# Side-chain changes in a minibinder against a clostridial transducer protein

The target was a methyl-accepting transducer domain-containing protein from Clostridia.

Target sequence: MENLGISRAGGVMLGLKEEIDRMTTSIKNIKKEMDDELQQALMKSSSLVEINKNMEEIQLAGQLILTSIKDNNMKAVEKLLRKLRRKIYDTQILLAKGIQKSMLKATQDLAEAENGIMLINSLDDMANKFNFFEEKIRSINIFTY

Starting minibinder, the first template: MIIKIIKSMSSSERKKLLEIAEQVEKRLEKIEKYGPDDPDEQRKRLREVLKKVRELIKDLKKA

Modelled complex:
């Protein structure tokens, strides 16, 4: 963990590891908290499969980031964070598509729209935190390489 | 057609839907402005969804 002259990078990497651990739990909770009405809306828009694939890819990217931290490969960490954020954003877009399509179906029950925006907001918080770490790591990489 | 659906909603349901749609718009605009450079396909999807969300907001305000 300790490196000569790299305590700033070490602190950033420890914070990122903690955020990836939190993300793993958050992804599991998102899967559990997607209600039946939202799931049906997402199936009808053909988005549910892609959302589930994205969540698996997000978890994989998290694991690859942890490995890259272990290997002290900060260029790989930066690239994987960018990929991770792209998948989070695509998931938000797919949820928004599902919400928009469910609103067009003349439903008097807004539960899926409320559930969808709650999930979008959880993903937004996640993306903001990973953006912070990506920016810190990009700065480190510019000075190091 | 969407106007007829909106008129059939209660005032409180319409207001809640508008609030949700506006939150969705805000999140998508943030992605458009501050997201990483993405393949053209992903940005096209973003623009298409954002356009439809904005049309919904417009229709909700008109009712």
């Amino acid at each position: 963990m300790e490196n000569l002259g790299i305590s700033r990078a070490g602190g950033v990497m420890l914070g990122l590891k903690e955020e990836i651990d939190r993300m793993t739990t958050s992804i599991k909770n998102i899967k559990k908290e997607m209600d039946d009405e939202l799931q049906q809306a997402l199936m009808k828009s053909s988005s549910l499969v892609e959302i589930n694939k994205n969540m698996e890819e997000i978890q994989l990217a998290g694991q690859l980031i942890l490995t890259s931290i272990k290997d002290n490969n900060m260029k790989a960490v930066e690239k994987l964070l960018r990929k991770l954020r792209r998948k989070i954003y695509d998931t938000q877009i797919l949820l928004a598509k599902g919400i928009q399509k469910s609103m067009l179906k003349a439903t008097q029950d807004l539960a899926e729209a409320e559930n969808g925006i709650m999930l979008i907001n959880s993903l937004d918080d996640m993306a903001n935190k990973f953006n912070f770490f990506e920016e810190k790591i990009r700065s480190i990489n510019i000075f190091t390489y | 057609m969407i106007i007829k659906i909106i008129k059939s909603m209660s005032s409180s349901e319409r207001k809640k839907l508008l609030e949700i749609a506006e939150q969705v718009e805000k999140r998508l605009e943030k992605i458009e402005k501050y997201g990483p450079d993405d393949p053209d396909e992903q940005r096209k999807r973003l623009r298409e969804v954002l356009k439809k969300v904005r049309e919904l907001i417009k229709d909700l305000k008109k009712a």

All structures and all shifts in binding were predicted by computation, and none was confirmed by measurement.

## 1. R27K and D38L

Relative to the template, R27K with D38L greatly weakened the predicted association. Binder R27 had lain against target I120, hydrogen-bonded to N121 and formed a salt bridge with D124, while binder D38 had paired with target R86. The variant could not be placed reliably. Lysine lacks arginine's branched hydrogen-bonding group and leucine cannot form an ion pair, so either change may have been responsible.

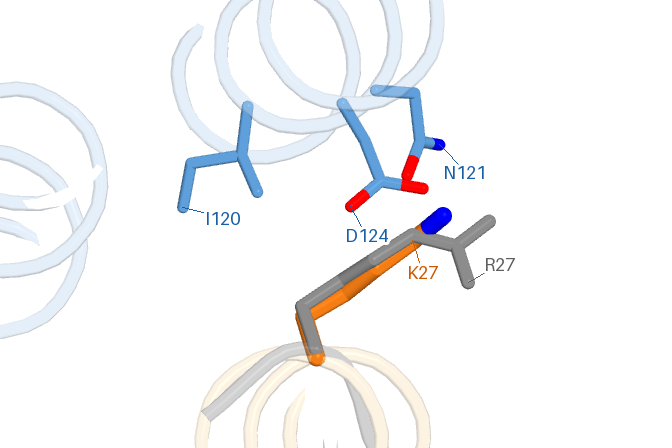
R27K laid onto the template's pose, with the old side chain gray, the new one orange, and target I120, N121 and D124 blue. These views use one predicted model apiece and draw its polar contacts as dashes; the text goes by what most predictions agree on, which may be fewer bonds.

## 2. K30M and Q42D

With K30M and Q42D applied, predicted binding was reduced. Binder K30 had engaged target D124 and N128, whereas methionine found no lasting partner. Binder D42 traded a hydrogen bond to the backbone of target R86 for a salt bridge with that residue, but sat near the like-charged target D90. Both the lost lysine contacts and this repulsion may have contributed.

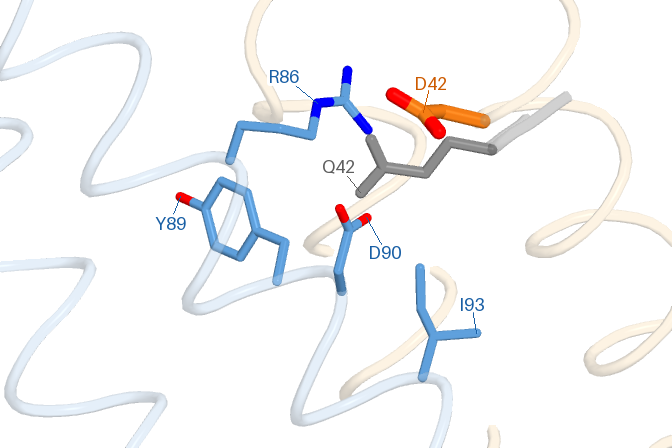
Q42D beside target R86, Y89, D90 and I93.

## 3. R45K and K52L

R45K with K52L seemed to diminish the modelled affinity sharply. In the binder's third helix, R45 had bridged target E50 and D90 while resting on I93 and L94, and binder K52 had touched target Q100. No dependable complex emerged. Keeping a positive charge at position 45 did not preserve the interface, although the two changes could not be judged separately.

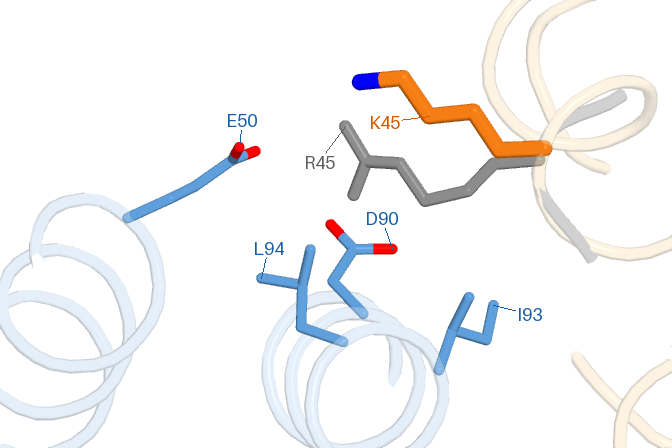
R45K among target E50, D90, I93 and L94.

## 4. E13R

E13R was flagged by the prediction as probably tighter than the template. Binder E13, in the second helix, had only grazed target loop residues Q108 and L110, whereas arginine settled against L110. Its longer side chain, and perhaps its positive charge near target D109, plausibly suited this loop. Although binder D38 lost its packing against target R86, the variant became the template.

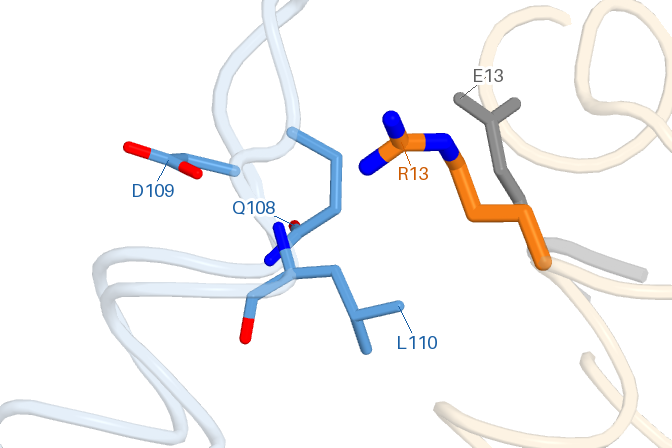
E13R next to target Q108, D109 and L110.

## 5. M9F and R45W

Compared with the new template, M9F with R45W greatly weakened the computed association, and no credible binding arrangement was found. Binder M9, in a loop, had made no lasting contact with the target. Suspicion therefore fell on the loss of binder R45's salt bridges to target E50 and D90, though this pair of changes could not establish it.

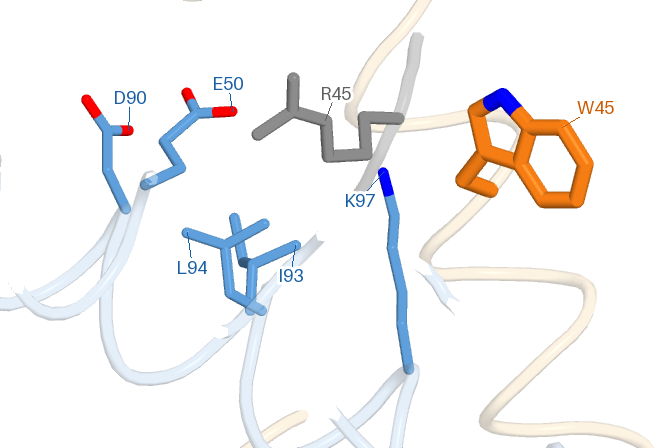
R45W with target E50, D90, I93, L94 and K97.

## 6. I20K and R45L

With I20K and R45L applied, binding was expected to be much reduced. Binder I20 had nestled among target M103, A113, E114 and I117, a largely nonpolar patch where a charge would probably be costly to bury. Leucine at binder position 45 kept hydrocarbon bulk but offered nothing to the target's acids. Either could explain why the variant had no well-defined position on the target.

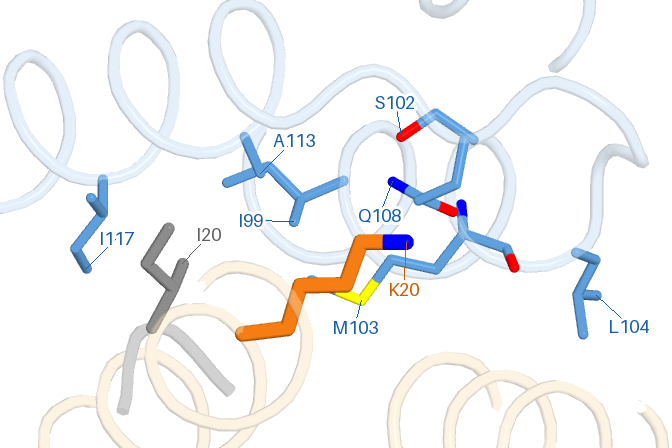
I20K laid onto the template's pose, near target I99, M103, A113 and I117.

## 7. V49E

V49E seemed to leave predicted affinity intact. Binder V49 had rested on target A96 and K97; glutamate kept the K97 contact and hydrogen-bonded to Q100. Among other shifts, binder K52 lost its contact with target Q100. New polar bonds apparently balanced lost packing, and the change was not carried forward.

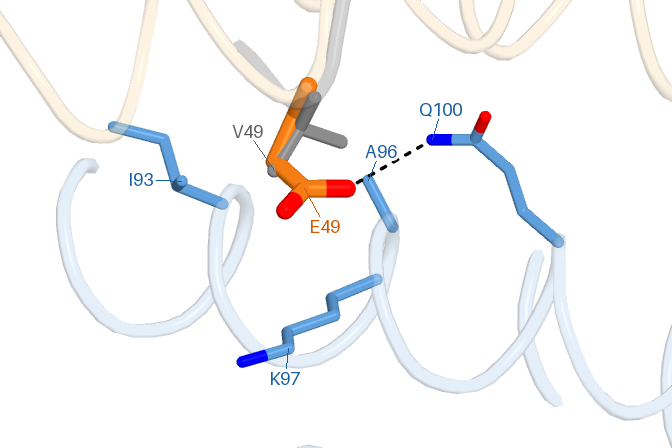
V49E facing target I93, A96, K97 and Q100.

## 8. L28Y

L28Y was marked in the prediction as probably far looser than the template. Binder L28, in the second helix, had fitted against target I93 and A96. With tyrosine there, the binder could not be positioned with confidence. The site may have been too tight for the ring, or too nonpolar for its hydroxyl.

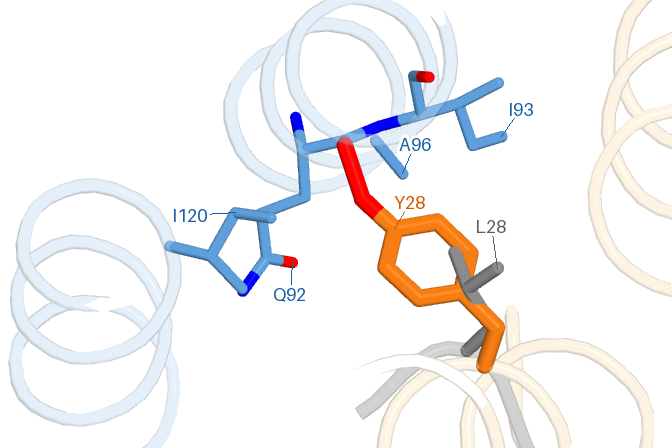
L28Y near target Q92, I93, A96 and I120.

## 9. R45W

Relative to the template, R45W alone greatly weakened the predicted association and left no reliable complex. This change was thus sufficient to account for variant 5. Every variant with lysine, leucine or tryptophan here had fared badly, consistent with a need for arginine's combination of reach, charge and multiple hydrogen-bond donors near target E50 and D90. Only tryptophan, however, had been tested in isolation.

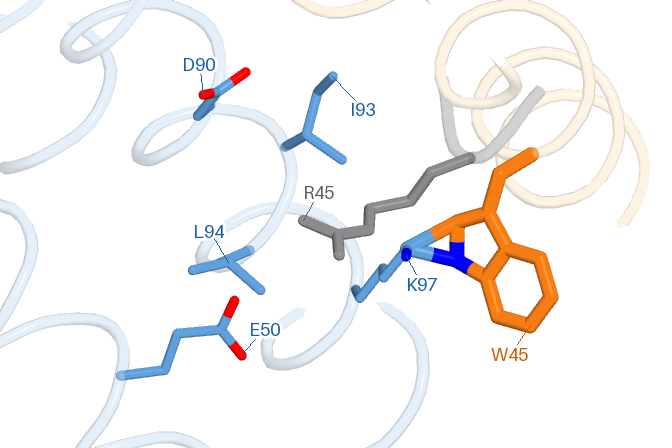
R45W amid target E50, D90, I93, L94 and K97.

## 10. V24L and Y34E

With V24L and Y34E applied, modelled binding was enhanced. Binder L24 retained valine's contacts with target A96 and I99 and also reached I117. Binder position 34 stayed peripheral, with tyrosine skimming target R85 and glutamate skimming R85 and Y89. Fuller nonpolar packing was a plausible cause, but attraction between the new acid and target R85 could also have helped. Both changes joined E13R in the template.

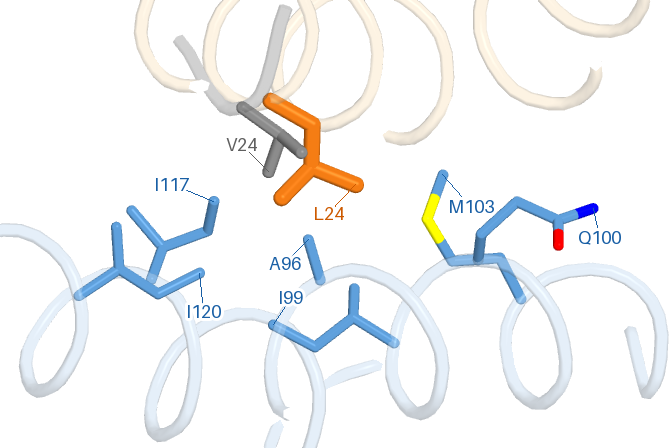
V24L surrounded by target A96, I99, Q100, M103, I117 and I120.

## 11. I2G and L17Q

I2G with L17Q appeared to leave computed affinity about where it was. Glycine gave up most of binder I2's contact with target L104. Binder Q17 still lay against target M103 and L110, as leucine had, and added a hydrogen bond to the M103 backbone. The effects were either small or mutually cancelling, and the template was retained.

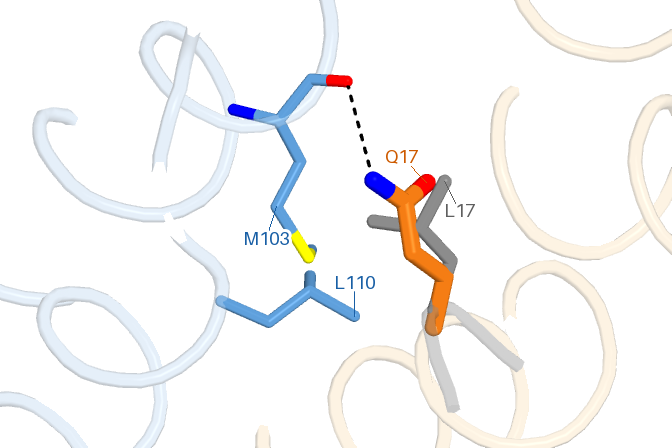
L17Q against target M103 and L110.

## 12. L17A

L17A was predicted to be practically indistinguishable from the template. Alanine scarcely reached target M103 and L110, both of which the binder's leucine had contacted. That packing evidently contributed little, perhaps because binder I20 touched the same two residues. The change was not kept.

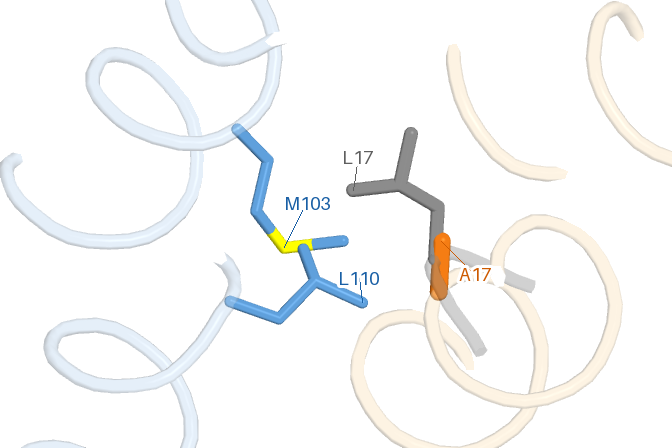
L17A opposite target M103 and L110.

## 13. L28F

Measured against the template in the model, L28F greatly weakened the association. Phenylalanine touched target Q92 as well as I93 and A96, but its neighbours lost ground: binder L24 and V49 came away from target A96, and binder I31 from target I93. The ring seemed to wedge the helices apart. Since tyrosine had also fared badly, aromatic bulk was a likelier common cause than the hydroxyl.

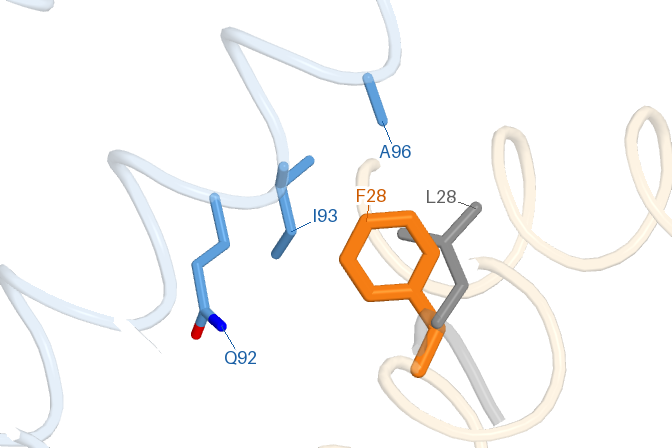
L28F beside target Q92, I93 and A96.

## 14. L17A and V53T

With L17A and V53T applied, predicted binding was maintained. Binder A17 again only brushed target M103 and L110, while T53 replaced valine's packing on target Q100 with a hydrogen bond. Binder I5, R13 and V49 gained contacts, and K52 and L56 lost theirs. The exchange appeared roughly even, and neither change was adopted.

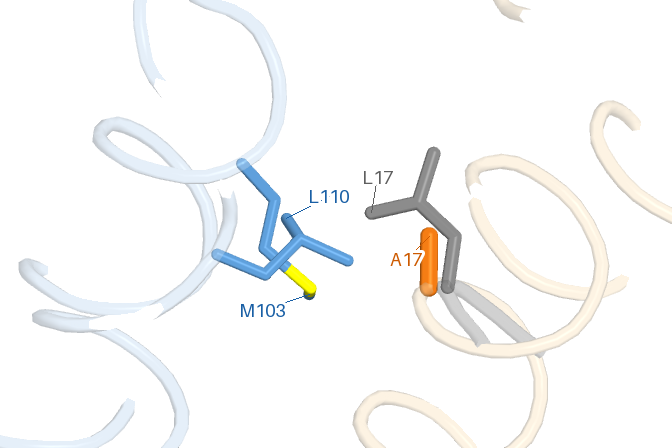
L17A with target M103 and L110.

## 15. K16R

K16R seemed to leave the modelled affinity intact. Like the binder's lysine, arginine lay on target L110 and formed a salt bridge with E114, although packing against E114 passed to binder I20. Either long, positive side chain apparently served here, and the template kept lysine.

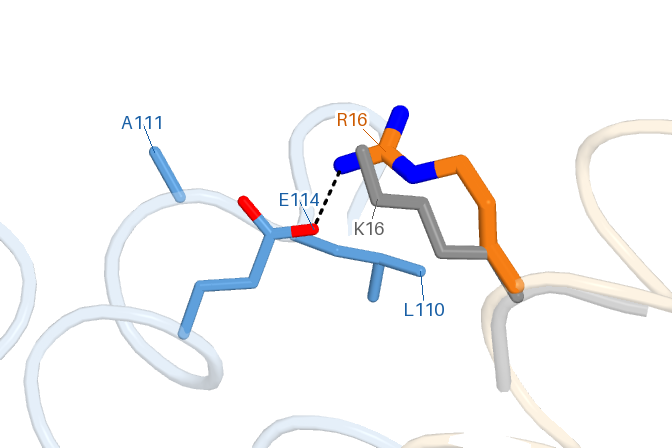
K16R near target L110, A111 and E114.

## 16. I2T

I2T registered in the prediction as probably no different from the template. Threonine, branched like isoleucine, preserved the contact with target L104, and binder I5 gained one with target A106. Together with the earlier glycine variant, this suggested that position 2 asked little of its side chain. The change was not carried forward.

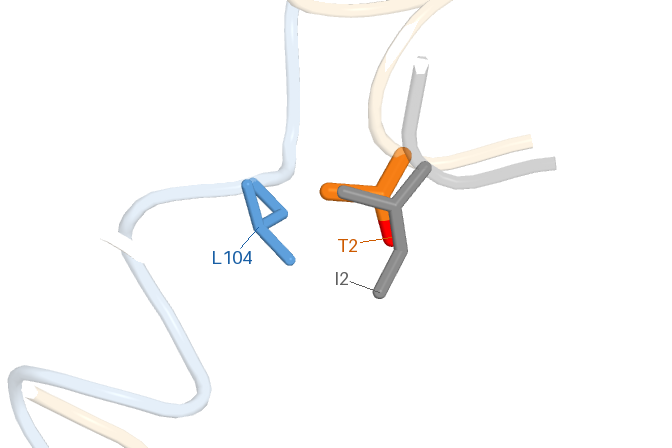
I2T alongside target L104.

## The resulting design and the target's preferences

The best design was variant 10, which carried E13R, V24L and Y34E. It was predicted to bind far better than the starting minibinder, with a confidently modelled interface.

Final sequence: MIIKIIKSMSSSRRKKLLEIAEQLEKRLEKIEKEGPDDPDEQRKRLREVLKKVRELIKDLKKA

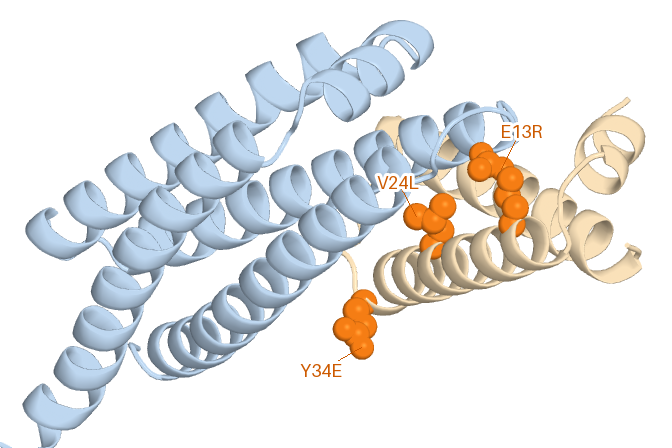
The final complex, with the target pale blue, the binder pale orange and the side chains that differ from the start as orange spheres.

The predictions favored an aliphatic ridge on the binder's second helix, made of I20, L24, L28 and I31, lying along target I93, A96, I99, M103 and I117. Size appeared to matter: leucine at position 24, introduced together with E34, accompanied a gain, whereas both aromatic rings tried at position 28 brought large losses.

Around this ridge, the favored designs carried long, positive side chains. In the final model, binder R45 paired with target E50 and rested on I93 and L94, binder R27 and K30 converged on target D124, and binder K16 paired with target E114. Binder R13 lay on target L110 and hydrogen-bonded to the backbone of A106 and Q108.

Binder positions 2, 17, 49 and 53 accepted the smaller or more polar residues tried, without predicted gain. The clearest things to avoid were replacing R45 and crowding position 28. On weaker evidence, drawn from paired changes, the predictions also disfavored a charge at position 20, an acid near target D90, and disturbing the salt bridges to target D124.